# Mutating a minibinder against a CBS domain-containing protein

The target was a CBS domain-containing protein: MFVDTILHTKGSLVHTMPETATLAAAINALNTHNIGALVITDPAGAIVGILSERDIVRRLGQGAASILDLPIADAMTRDVQTCARDTEIGEVMERMTQFRVRHMPITENGRLLGIVSIGDVVKFKIEQAEREAEDLRGYIAGDNARTDRAH

Starting binder: NEEDEEEENIFQFLIRILKLLVATSEIESGEELEKIKERLYELIEQADSLPEEDKERLRKKIQSL

In silico complex, binder last:
């Protein structure tokens, strides 16, 4: 199962903000859109960071009295892990674990297509497991009908 | 008013995310947790636009962490 499946199911909507916007504005955007992370872009649209809910809360613990007025640049993660349409969901999960990230922008030829969250990955893995269990039950039911006829 | 509502929403958001980080063991130490709680208390105290009743409600949510 590929990331492209998530794009077709979830959609390609991704929320971005400039790194010069305040953390207060970022909180309002995260809350308004009910999302866990923002992709941070420069004026040319290139990805320069990602800002998660936990980045904001952890930055709060590190001190300055006026934290909500700080720019996004002061709290964002700059080493952004990205994935492609043809990245397997299993690989996304492994990289999220390896790099300790919960969100990965989806890119193609430098263009931002969307974002995958760990919640998306878990949801699709659960749905896959349920589908496989249903297929197995159908196989067992068919096999039982065949053996009944042997009597 | 609108400014009061927006400021309270920011504190509700920060508290909700802190609760989530505690529940998932993503806060590295009790010292880190107490620093974050202290900063939240300071920001609430400085929020002159919030009625004291709202401030107390927010403080109680933090205290339960």
């Amino acid at each position: 199962m590929f990331v492209d499946t998530i794009l077709h199911t979830k959609g390609s909507l991704v929320h971005t903000m400039p790194e010069t916007a305040t953390l207060a504005a970022a909180i309002n955007a995260l809350n308004t859109h009910n999302i866990g992370a923002l992709v941070i872009t420069d004026p040319a649209g290139a990805i320069v960071g990602i800002l998660s809910e936990r980045d904001i809360v952890r930055r709060l613990g590190q001190g300055a009295a006026s934290i909500l007025d700080l720019p996004i640049a002061d709290a964002m993660t700059r080493d952004v892990q990205t994935c492609a349409r043809d990245t397997e969901i299993g690989e996304v999960m492994e990289r999220m674990t390896q790099f300790r990230v919960r969100h990965m922008p989806i890119t193609e030829n430098g263009r931002l297509l969307g974002i995958v969250s760990i919640g998306d990955v878990v949801k699709f893995k659960i749905e896959q497991a349920e589908r496989e269990a249903e297929d197995l039950r159908g196989y067992i039911a068919g096999d039982n009908a065949r053996t009944d006829r042997a009597h | 008013n609108e400014e009061d509502e927006e400021e309270e929403n920011i504190f509700q958001f920060l508290i909700r995310i802190l609760k989530l980080l505690v529940a998932t063991s993503e806060i590295e130490s009790g010292e880190e947790l107490e620093k974050i709680k202290e900063r939240l208390y300071e920001l609430i105290e400085q929020a002159d636009s919030l009625p004291e009743e709202d401030k107390e409600r927010l403080r109680k949510k933090i205290q339960s962490l």

All structures and outcomes here were computed predictions, not measurements.

## Trial 1: E26D

Binder loop residue E26 formed salt bridges with target R54 and R102 and a backbone hydrogen bond to R58. E26D was predicted to make a looser binder than the starting design, which remained the incumbent, or best design so far. No reliable binding pose emerged. Aspartate kept the charge but may have been too short to reach both salt-bridge partners.

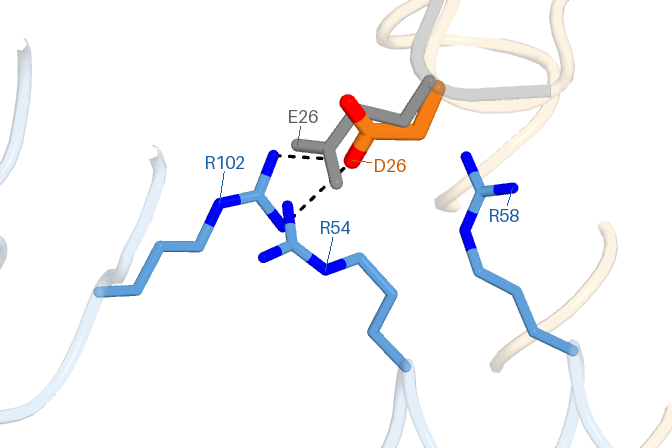
E26D, with the old side chain gray, the new one orange and target R54, R58 and R102 blue. These views use one predicted model apiece and draw its polar contacts as dashes; the text goes by what most predictions agree on, which may be fewer bonds.

## Trial 2: L21D

L21D replaced a leucine in the binder's first helix that rested against target R54 and V57. The predicted outcome was a steep decline in binding, with no dependable pose. Losing nonpolar contact and burying a charge probably outweighed any attraction to the arginine.

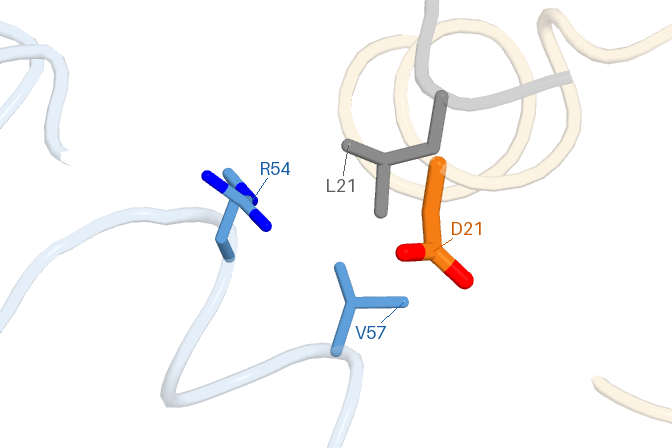
L21D beside target R54 and V57.

## Trial 3: L14A

Binder L14, also in the first helix, touched target I27. Modelled with the target, the L14A variant seemed a weaker binder, and its placement was uncertain. Alanine's lone methyl group may have left a hydrophobic space unfilled.

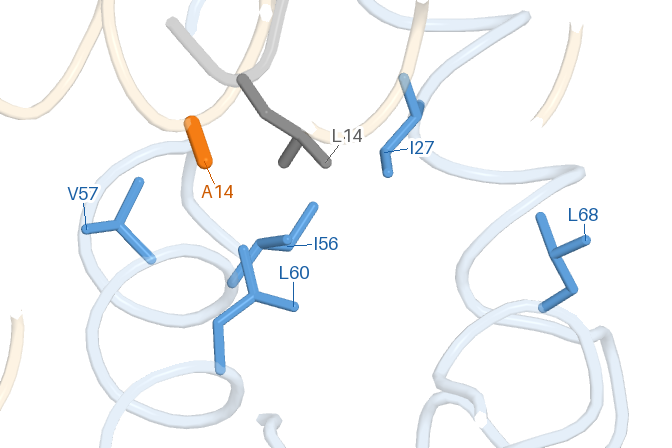
L14A with target I27, V57 and L60.

## Trial 4: R16Y

First-helix residue R16 only grazed target N31 and E53. In the model, R16Y appeared to leave the binder worse at binding. The complex was poorly defined, and such marginal original contacts did not explain the loss.

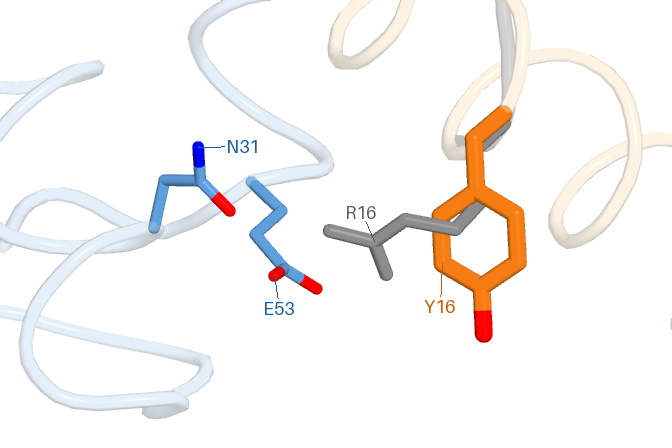
R16Y near target N31 and E53.

## Trial 5: E32D

E32, in the binder's second helix, formed a salt bridge with target R58. With E32D, the binder was expected to bind about as tightly, and the mutation was not kept.

D32 had no persistent target contact. Binder L18 also lost its contact with target V57, and binder E26 its backbone hydrogen bond to target R58, suggesting that these interactions contributed little.

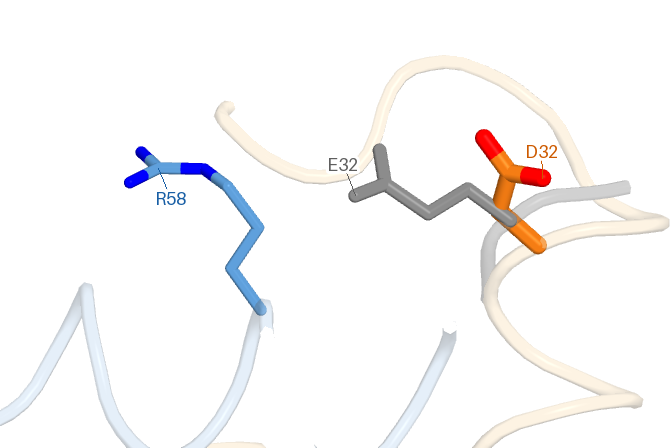
E32D and target R58.

## Trial 6: L14S

L14S put serine in place of the leucine touching target I27. It was predicted to make a much looser binder than the incumbent, and no clear pose formed. Serine is small like alanine but also polar, so the cost of burying a hydroxyl may have compounded the lost packing.

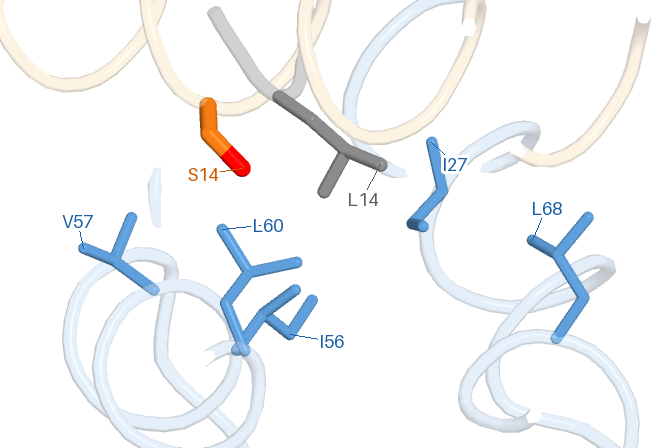
L14S with target I27, V57 and L60.

## Trial 7: E26Y

E26Y exchanged the loop glutamate that paired with target R54 and R102 for tyrosine. The computed result was a large drop in binding. New contacts could not be assigned, but a neutral ring presumably could not replace the salt bridges.

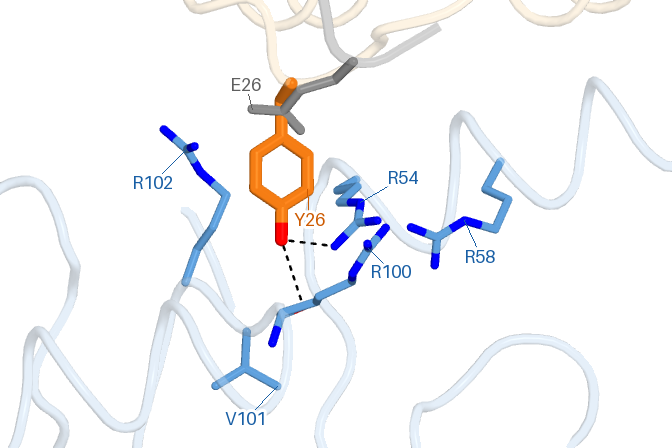
E26Y near target R54, R58 and R102.

## Trial 8: F13H

F13, in the binder's first helix, lay against target I27, L30, N31 and E53. The modelled F13H variant seemed a far weaker binder and found no settled position. Histidine's smaller, more polar ring probably suited the nonpolar part of this patch poorly.

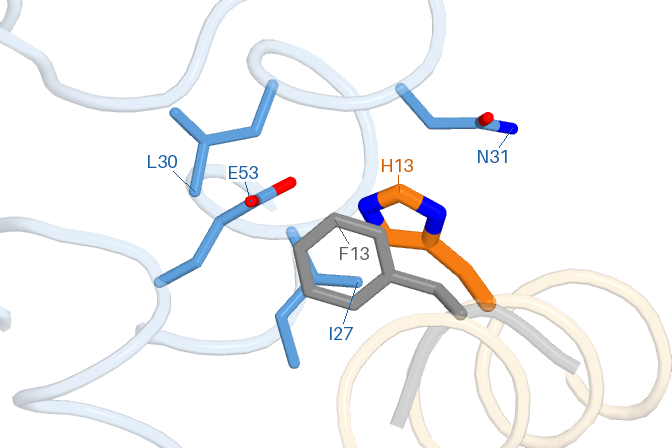
F13H among target I27, L30, N31 and E53.

## Trial 9: L21Y

L21Y placed tyrosine where leucine had met target R54 and V57. In the model, the binder appeared no better or worse at binding, so the incumbent stayed.

Y21 kept both contacts and hydrogen-bonded to target R102 and the backbone of R54. However, binder L18 and I36 lost touch with target V57, and binder E26 lost its backbone bond to target R58. Gains and losses may have cancelled.

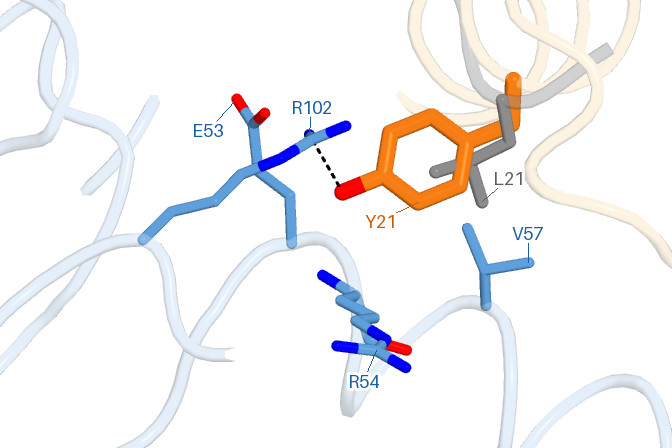
L21Y with target R54, V57 and R102.

## Trial 10: E26W

E26W introduced tryptophan at the loop position bridging target R54 and R102. The binder was expected to bind much less tightly, and its pose was unresolved. As with tyrosine, the likely cause was lost charge combined with added bulk.

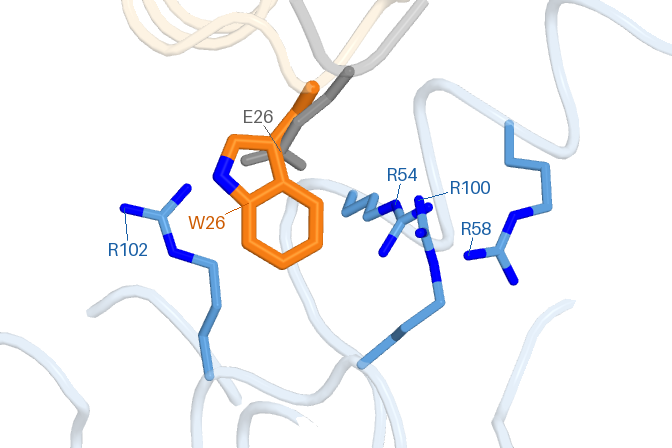
E26W near target R54, R58 and R102.

## Trial 11: I10L

I10, in the binder's first helix, contacted target I27 and L68. I10L was predicted to make a far looser binder than the incumbent, with no trustworthy pose. Leucine matches isoleucine in size and is similarly hydrophobic, so its different branching may have fitted badly.

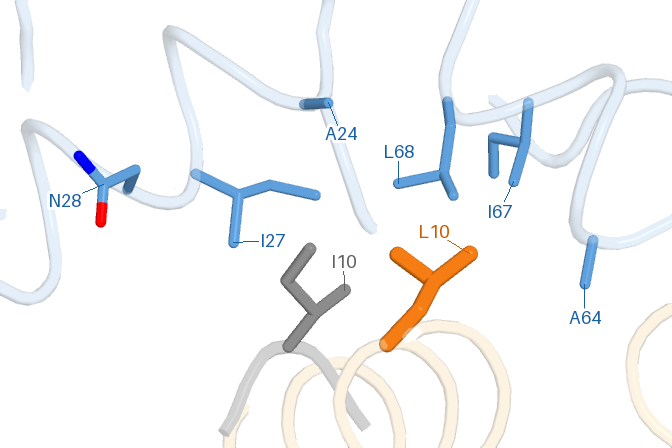
I10L with target A24, I27, N28 and L68.

## Trial 12: I36M

I36M altered a second-helix residue that sat against target V57, L60 and G61. The predicted outcome was a decline in binding. The new contacts were uncertain, but flexible methionine perhaps packed less snugly than branched isoleucine.

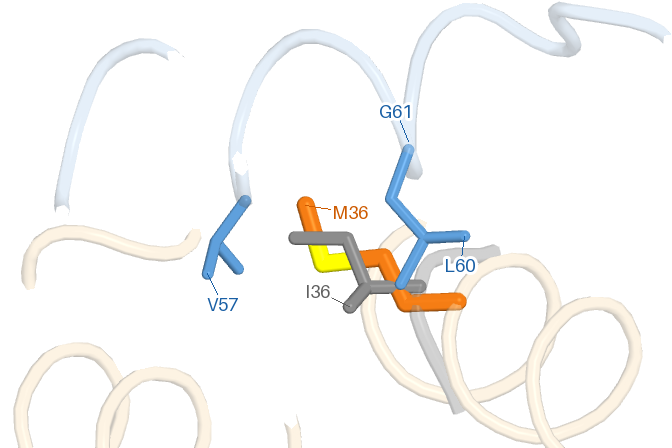
I36M beside target V57, L60 and G61.

## Trial 13: L21V

L21V shortened the binder side chain touching target R54 and V57. In the modelled complex, the variant seemed a weaker binder and could not be placed reliably. Valine, though nonpolar, probably lacked the reach of leucine or tyrosine.

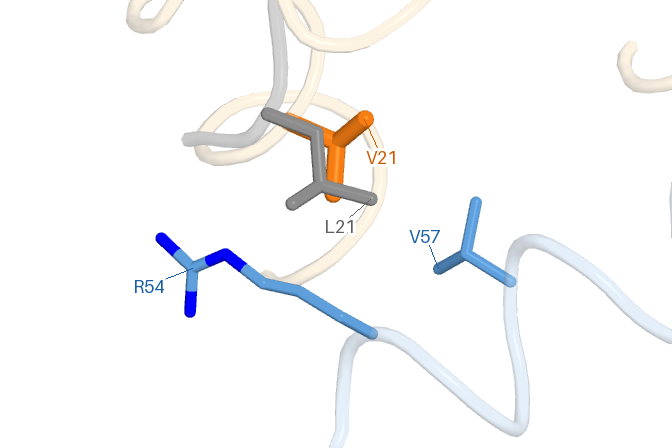
L21V beside target R54 and V57.

## Trial 14: L14R

L14R swapped the leucine next to target I27 for arginine. In the model, this appeared to leave the binder much worse at binding, without a defined pose. A long, charged side chain was probably hard to accommodate in such nonpolar surroundings.

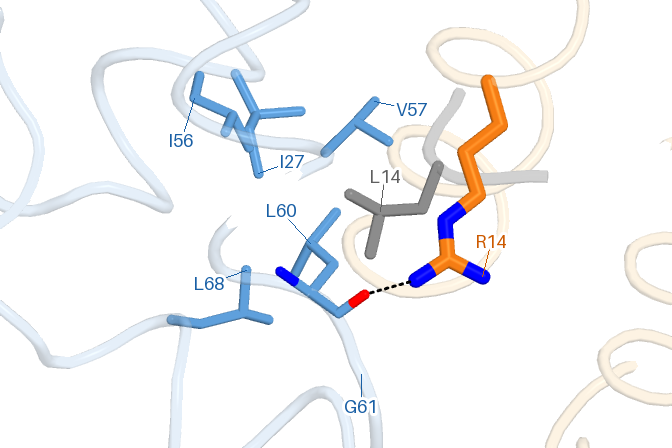
L14R with target I27, V57 and L60.

## Trial 15: I27H

The binder's own I27, a loop residue, made no lasting contact with the target. With I27H, the binder was expected to bind far less tightly, and its placement was doubtful. Target contacts did not explain this, though the isoleucine may have supported the binder's fold or positioned neighbouring E26.

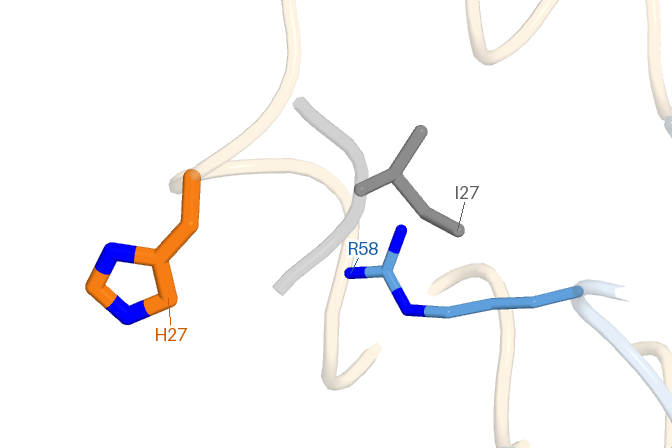
Binder mutation I27H, overlaid on the earlier design's pose, with target R58.

## Trial 16: L14M

L14M offered target I27 a methionine in place of the leucine it had touched. It was predicted to make a looser binder than the incumbent, with an unclear pose. Together with the other substitutions here, this suggested that leucine's shape mattered as well as its hydrophobicity.

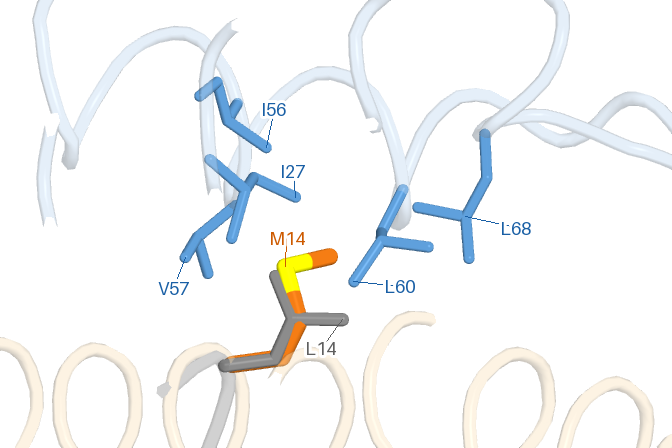
L14M with target I27, V57 and L60.

## Trial 17: L43N

L43N replaced a second-helix leucine that leaned on target I67. The predicted outcome was a large improvement in binding, and this variant became the incumbent.

N43 hydrogen-bonded to the backbone of target I67, while binder R39 lost its hydrogen bond to the backbone of target A64. The short amide probably satisfied an exposed backbone group that leucine could not, anchoring the helix more precisely.

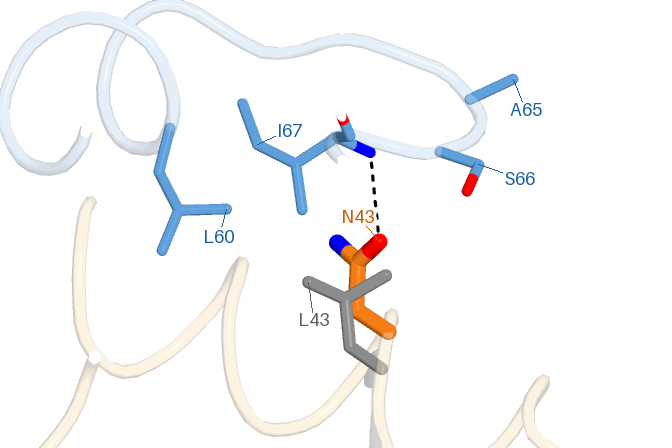
L43N with target L60, A65, S66 and I67.

## Trial 18: L21Y

L21Y was tried on the incumbent carrying N43, where L21 still touched target R54 and V57. The modelled variant seemed about the same as a binder and was not kept.

Y21 retained those contacts and hydrogen-bonded to the backbone of target R54. That gain was perhaps offset as binder E26 and E32 lost their links to target R58, and binder I36 its contact with target V57.

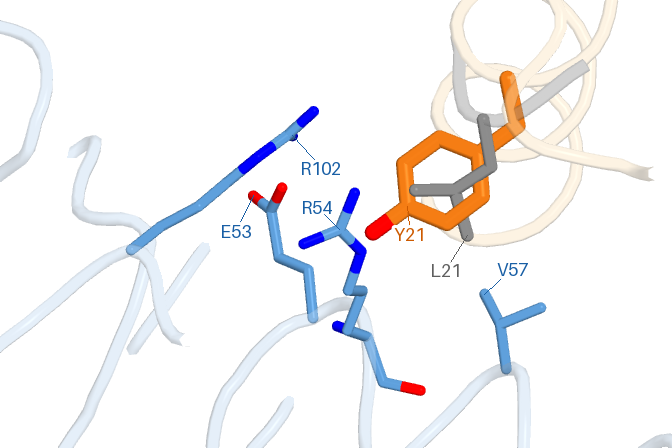
L21Y with target E53, R54, V57 and R102.

## Trial 19: I10Q

In the incumbent, binder I10 rested against target A24, I27 and L68. In the model, I10Q appeared to leave the binder better at binding, and it was kept.

Q10 preserved those contacts and added a hydrogen bond to target N28. Binder E7 gained contact with target L68, while binder E32 lost its salt bridge to target R58 and binder I36 its contact with target G61. Glutamine's unbranched stem may have fitted where leucine had not, with its amide reaching a polar partner, although leucine was tested only before L43N.

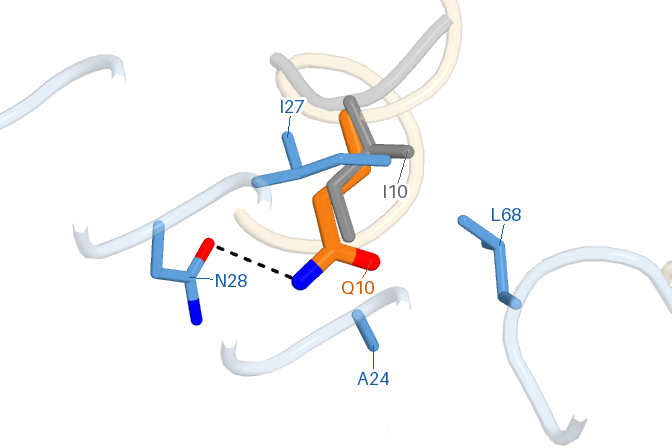
I10Q with target A24, I27, N28 and L68.

## The design with I10Q and L43N

The overall best design carried I10Q and L43N and was predicted to bind far better than the start, with a confidently modelled interface.

Final binder: NEEDEEEENQFQFLIRILKLLVATSEIESGEELEKIKERLYENIEQADSLPEEDKERLRKKIQSL

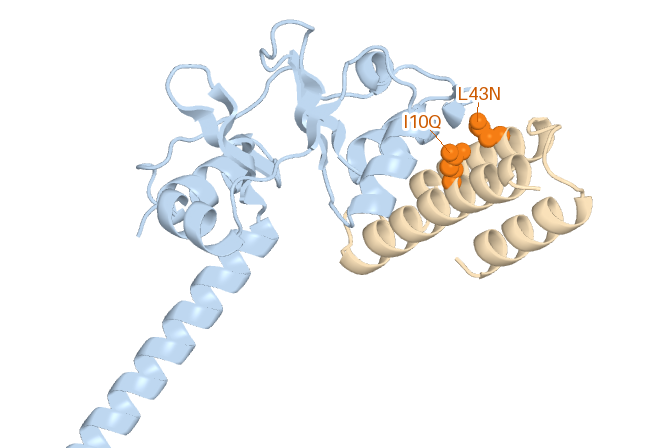
The final complex, with the target pale blue, the binder pale orange and the I10Q and L43N side chains as orange spheres.

## What this target wants from a binder

The predictions favored a well-fitted hydrophobic core: binder F13 and L14 against target I27, and binder L21 and I36 against target V57. Smaller, polar or charged replacements fared poorly wherever tried in this core, as did methionine at 14 and 36. Position 21 tolerated tyrosine without gain. Binder I17 and L40 also met the target's nonpolar surface but were never varied.

Around that core, the predictions favored amides that could both pack and hydrogen-bond: glutamine at 10 for target N28, and asparagine at 43, which in the final design bonded to the backbone of target A64 and I67. In the binder's loop, they favored glutamate at 26 for target R54 and R102, whereas the salt bridge from binder E32 seemed dispensable.

They argued against a shorter acid or an aromatic ring at binder position 26, and against leucine at 10, tyrosine at 16 and histidine at 27. Even conservative swaps, and changes to residues with little target contact, could carry a predicted cost in binding.